Q: How does the starting nanobody sit on its target, a DUF551 domain-containing protein?

Target sequence: MRYWSYNEQTKSLDDSIVVTVSEDEILDMYWSWWYSKMCEKFGPEVVYRDYTKQDCIDDWVVVHWAWEVKDDETN

Starting nanobody: QVQLQESGGGLVQPGGSLRLSCAASGSVSSILAMGWYRQPPGKQREWVATIPRSGLIIYADSVKGRFAISRDNAKNTVYLQMNDLKPEDTAVYYCNARTRTSESWGQGTQVTVSS

A: The structures and binding effects here are computed: plausible estimates, but never measurements. Numbering runs sequentially along each chain, without an antibody scheme.

In the binder's CDR1, Leu32 and Ala33 rest on the target's helical Asp58 and Val62. CDR2 meets target Lys37, Met38, Tyr51, Asp59 and Val63, while CDR3 reaches target Trp4, Ala66 and Glu68. Framework Tyr37 hydrogen-bonds to target Trp65. This design is our first parent.

Q: What does the first round's swap, S54G in CDR2, do?

A: Predicted affinity falls. The parent's Ser54 touches target Met38, hydrogen-bonds to Asp59, and uses its backbone to bond to Tyr51. The variant has no reliable pose, but losing the hydroxyl and loosening the loop could both hurt.

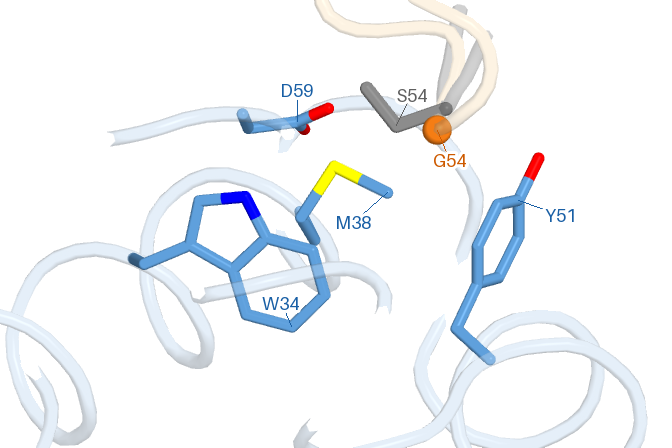
S54G near target Met38, Tyr51 and Asp59, with the old side chain gray, the new orange and target residues blue. The close-ups each come from a single predicted structure, whose polar contacts are dashed; a bond that most other predictions lack is treated as absent in the text.

Q: And R98I, in CDR3?

A: It is a poorer predicted binder. Binder Arg98 hydrogen-bonds to the backbone of target Ala66, which isoleucine's side chain cannot do. That may be the cost, though the new contacts are uncertain.

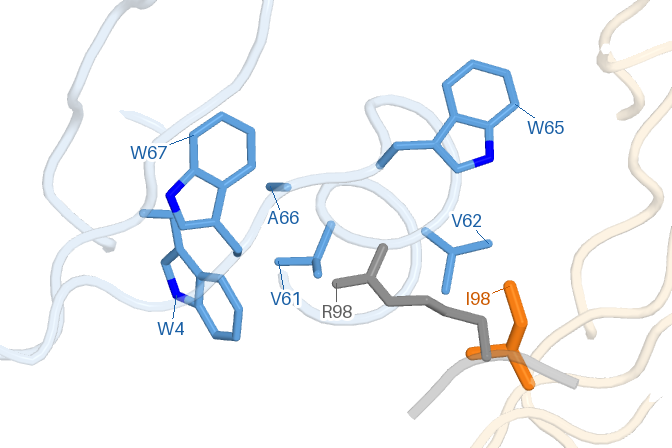
R98I beside target Val62, Trp65 and Ala66.

Q: What about I58T in CDR2 with R100K in CDR3?

A: Computed binding goes down. Binder Ile58 lies against target Val63. Binder Arg100 leans on target Trp4 and forms a salt bridge with Glu68, despite the nearby positive Arg2. Threonine is less hydrophobic, and lysine keeps the charge without the flat guanidinium group. The pose is unclear, and neither swap can be blamed alone.

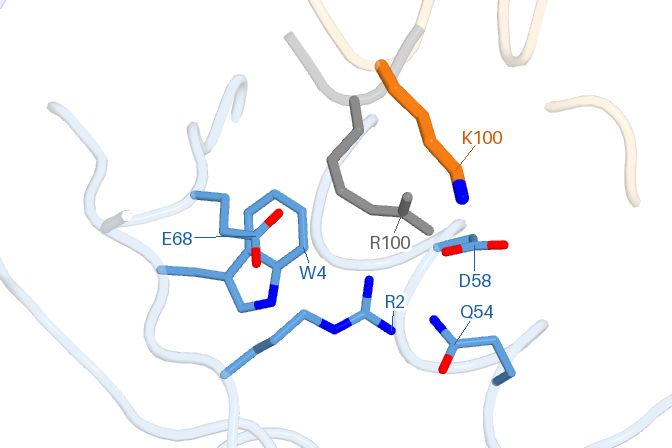
R100K among target Arg2, Trp4 and Glu68.

Q: How does G55A fare in CDR2?

A: It is predicted to be deleterious. Binder Gly55 only grazes target Lys41 and Phe42. With no dependable placement for the variant, one can only infer that the loop needs glycine's backbone freedom or lacks room for a methyl.

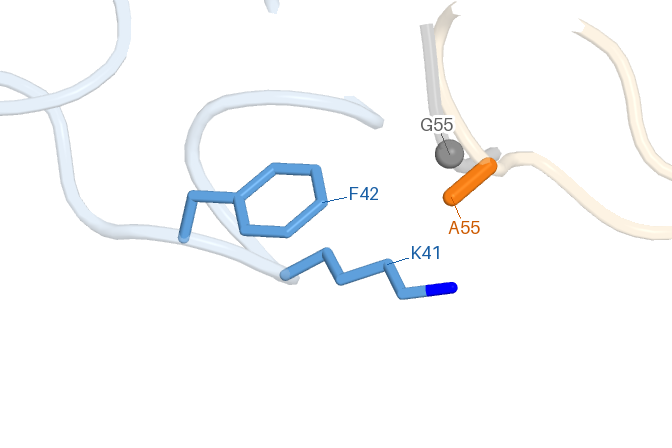
G55A beside target Lys41 and Phe42.

Q: What does R98L give?

A: A poorer predicted binder, with unresolved contacts. Leucine branches differently from isoleucine but likewise offers no side-chain donor to target Ala66, suggesting that hydrophobic bulk cannot replace that hydrogen bond.

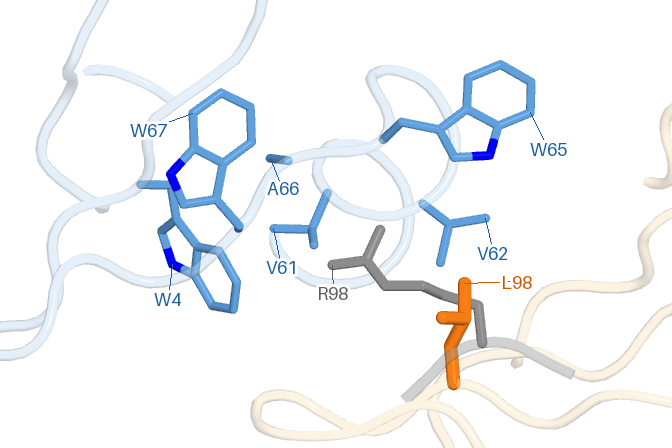
R98L near target Val62, Trp65 and Ala66.

Q: And R53G, in CDR2?

A: Predicted affinity drops. Binder Arg53 has only marginal contact with target Asp58, and the variant's position is uncertain, so contacts explain little. Attraction to that acidic patch may matter.

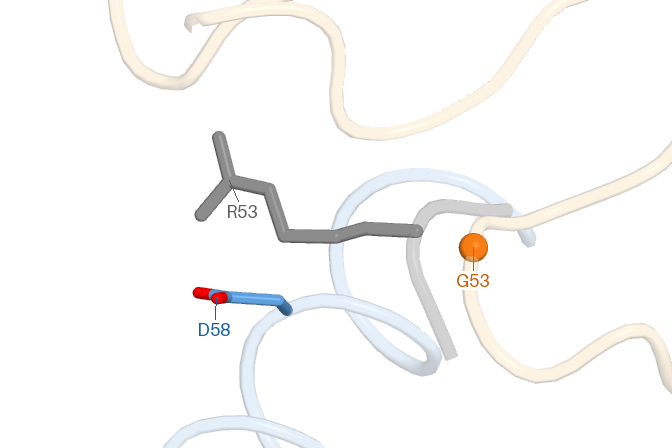
R53G beside target Asp58.

Q: What happens with E103I in CDR3?

A: Computed binding is about unchanged. Binder Glu103 has no lasting target contact, whereas isoleucine settles against target Trp65. The added contact brings no clear benefit, and the swap is not kept.

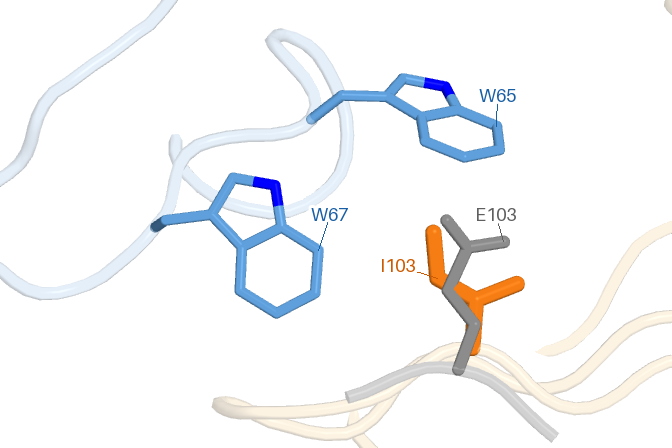
E103I near target Trp65 and Trp67.

Q: How about R98P?

A: This swap is predicted to be deleterious. Proline removes the arginine that bonds to target Ala66 and may also distort the CDR3 backbone, although no trustworthy pose emerges to confirm this.

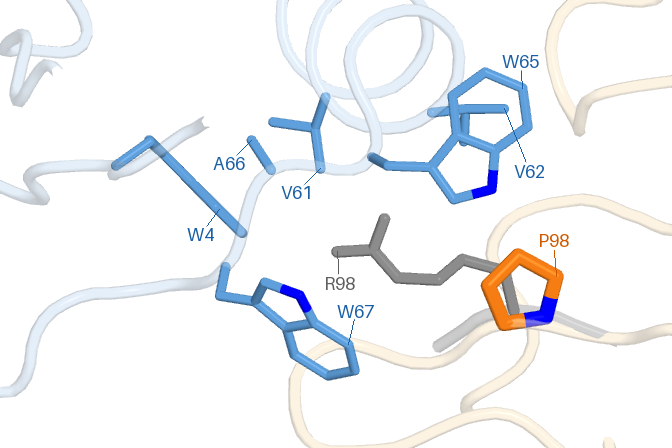
R98P laid onto the parent's pose, near target Val62, Trp65 and Ala66.

Q: What if CDR2 takes both S54N and I57L?

A: Predicted affinity falls. Binder Ile57 merely brushes target Lys41, while binder Ser54 bonds to target Tyr51 and Asp59. The larger asparagine might fit those bonds poorly, but the geometry is unsettled and this round does not separate the swaps.

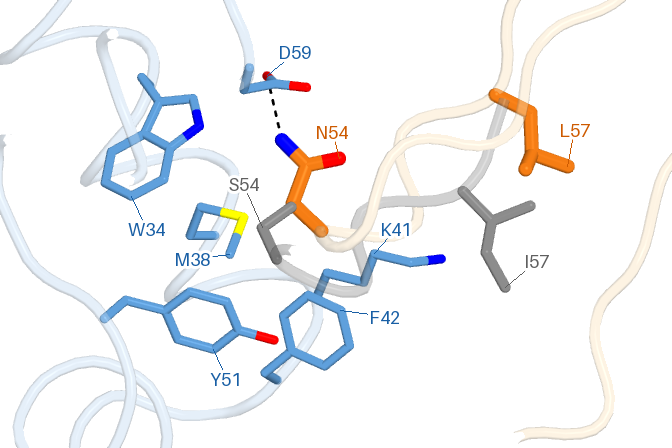
S54N and I57L with target Met38, Lys41, Tyr51 and Asp59.

Q: And S54R?

A: Computed binding goes down. Arginine could in principle pair with target Asp59, yet the variant cannot be placed reliably. Alongside the glycine and asparagine variants, this suggests a site suited to a small hydroxyl side chain.

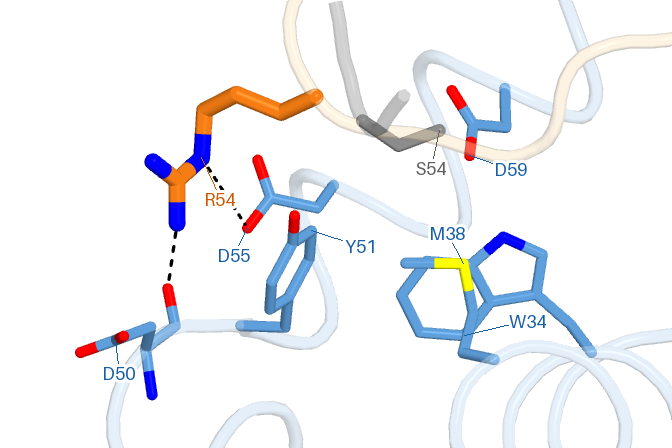
S54R near target Met38, Tyr51, Asp55 and Asp59.

Q: What does A33G do in CDR1?

A: It is a better predicted binder and becomes the parent. Binder Ala33 rests on target Val62, which glycine hardly reaches. Elsewhere, binder Arg100 gains a salt bridge to target Asp58, and binder Glu103 and Trp105 come against target Trp65. Removing the methyl may let the nanobody settle differently.

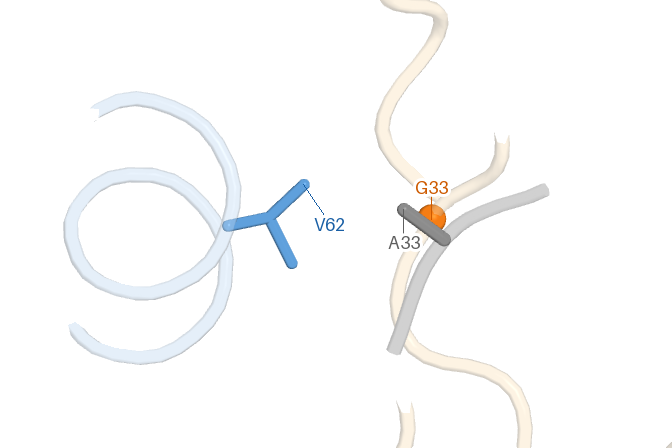
A33G beside target Val62.

Q: On that parent, what about E103Y?

A: It is predicted to be neutral and is not kept. Binder Glu103 now touches and hydrogen-bonds to target Trp65. Tyrosine keeps the packing and bonds to the backbone of target Trp65 and Ala66, apparently an even trade.

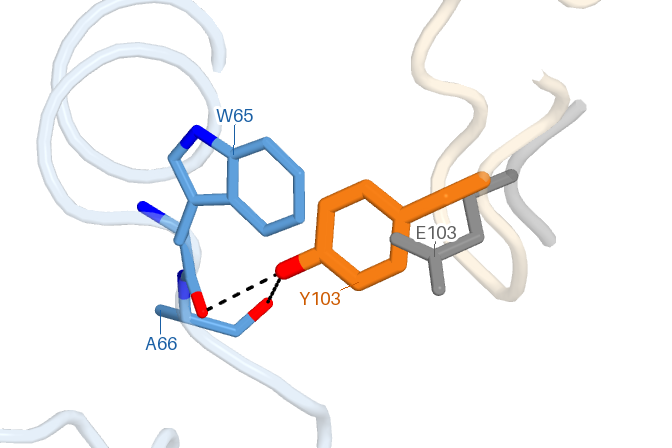
E103Y with target Trp65 and Ala66.

Q: How does P52L fare in CDR2?

A: Predicted affinity rises, so it joins A33G in the parent. Binder Pro52 contacts target Asp59; leucine also covers Val62 and Val63 on that helix. Binder Leu32 gains contact with target Val62 too. Fuller burial of these hydrophobic valines is a likely reason.

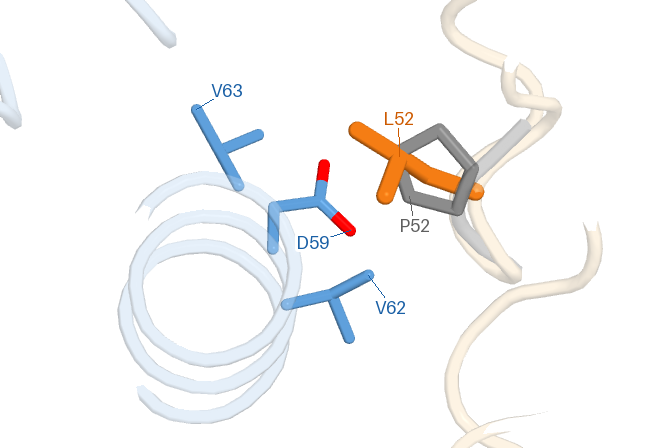
P52L beside target Asp59, Val62 and Val63.

Q: And T50A with I58V, both in CDR2?

A: Computed binding goes down sharply. Binder Thr50 and Ile58 lightly touch target Val62 and Val63, respectively, and neither smaller replacement holds a contact. The pair may help enclose the valines, though such light contacts hardly explain so large a loss.

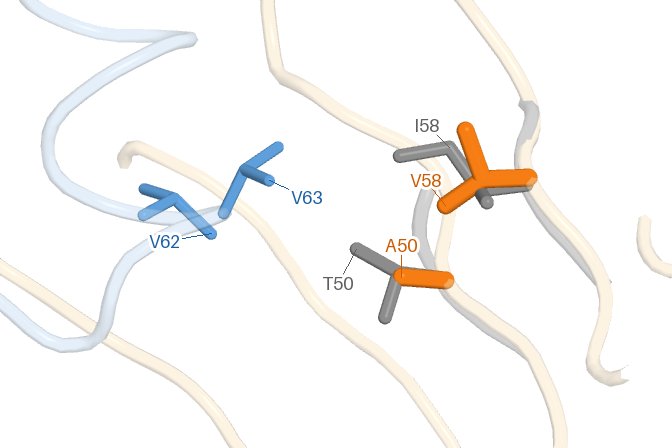
T50A and I58V near target Val62 and Val63.

Q: What comes of R98V with E103G in CDR3?

A: A far poorer predicted binder. Valine retains Arg98's contact with target Val62 but loses the bond to target Ala66, while glycine gives up the parent's packing against target Trp65. Either loss, or both, could be responsible.

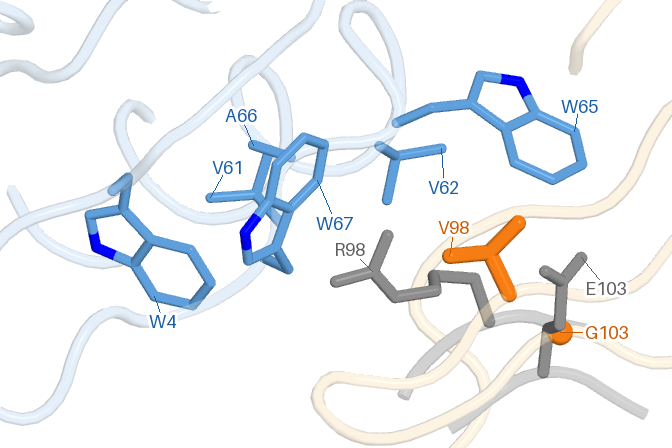
R98V and E103G with target Val62, Trp65 and Ala66.

Q: What does I57L do alone?

A: Predicted affinity holds about level, and the parent stays. Either side chain just skims target Lys41. This hints that S54N drove the earlier paired loss, although the parent has since changed.

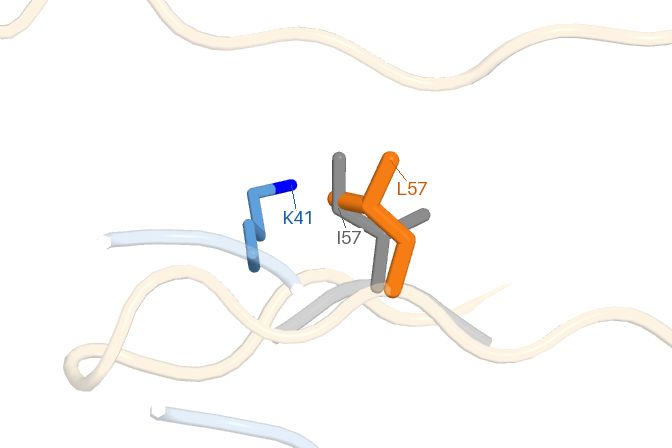
I57L beside target Lys41.

Q: And R100Y?

A: It is predicted to be neutral, so the binder keeps Arg100. Tyrosine preserves contact with target Trp4, trades the salt bridge to target Asp58 for a hydrogen bond, and removes the like charge near target Arg2. Binder Arg98 and Glu103 also gain contact with target Trp67. The gains and losses may cancel.

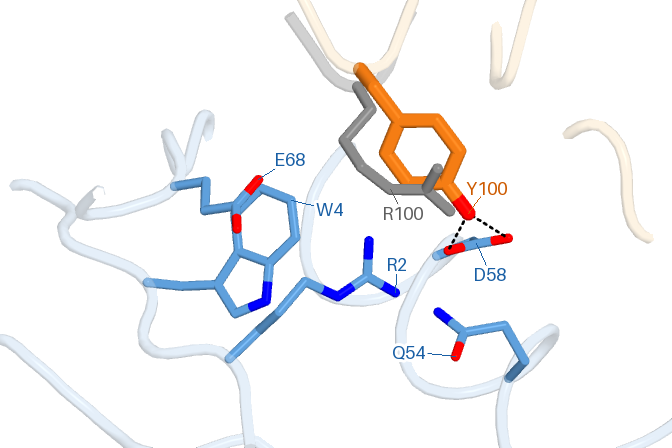
R100Y among target Arg2, Trp4 and Asp58.

Q: What about I57L together with E103Y?

A: Computed binding goes up, and both are kept. Binder Leu57 still only brushes target Lys41, and binder Tyr103 lies against target Trp65, as glutamate does. An aromatic ring may suit tryptophan better, but each swap alone is neutral, E103Y on an earlier parent, and the contacts do not explain the joint gain.

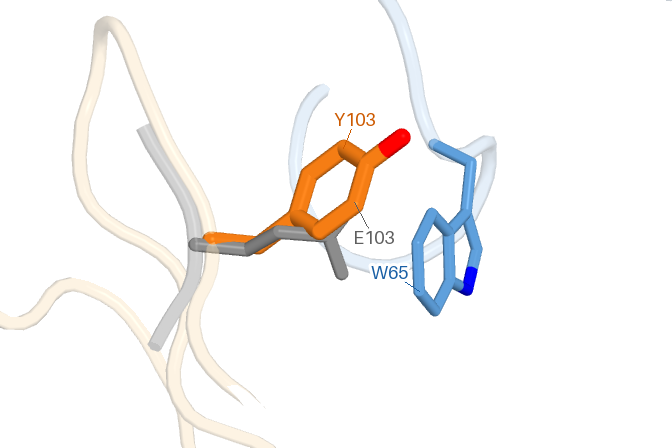
E103Y beside target Trp65.

Q: Which design is best overall?

A: The one carrying A33G, P52L, I57L and E103Y. It is a far better predicted binder than the start, with moderate confidence in its modelled interface.

Its sequence: QVQLQESGGGLVQPGGSLRLSCAASGSVSSILGMGWYRQPPGKQREWVATILRSGLLIYADSVKGRFAISRDNAKNTVYLQMNDLKPEDTAVYYCNARTRTSYSWGQGTQVTVSS

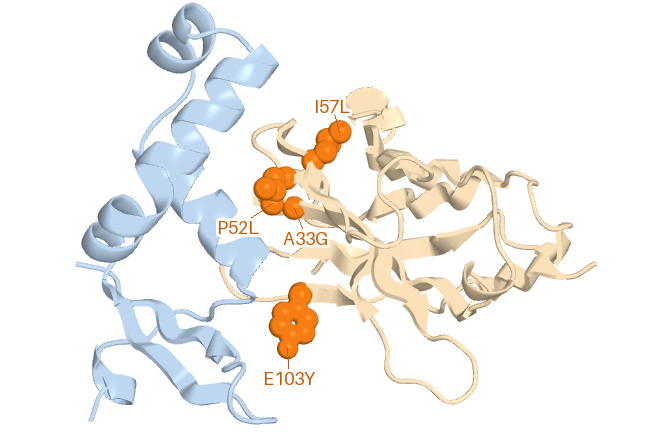
The final complex, target pale blue and binder pale orange, with side chains changed by A33G, P52L, I57L and E103Y as orange spheres.

Q: What does this target want from a binder?

A: The predictions favor hydrophobic cover over target Val62 and Val63, supplied by binder Leu32 and Leu52, with glycine at 33. They favor polar anchors beside it: a small hydroxyl at binder 54 for target Asp59, and arginine at 98 for the backbone of target Ala66. Binder Arg53 and Gly55 are worth keeping, ending with a salt bridge to target Asp58 and a backbone hydrogen bond to target Lys41, respectively. Binder Leu56 covers target Lys37 and Met38, while the binder's aromatic Tyr37, Tyr103 and Trp105 gather around target Trp65.

Binder positions 57, 100 and 103 tolerate some change. The predictions argue against replacing Ser54, putting a nonpolar side chain at 98, or trimming Thr50 and Ile58 together.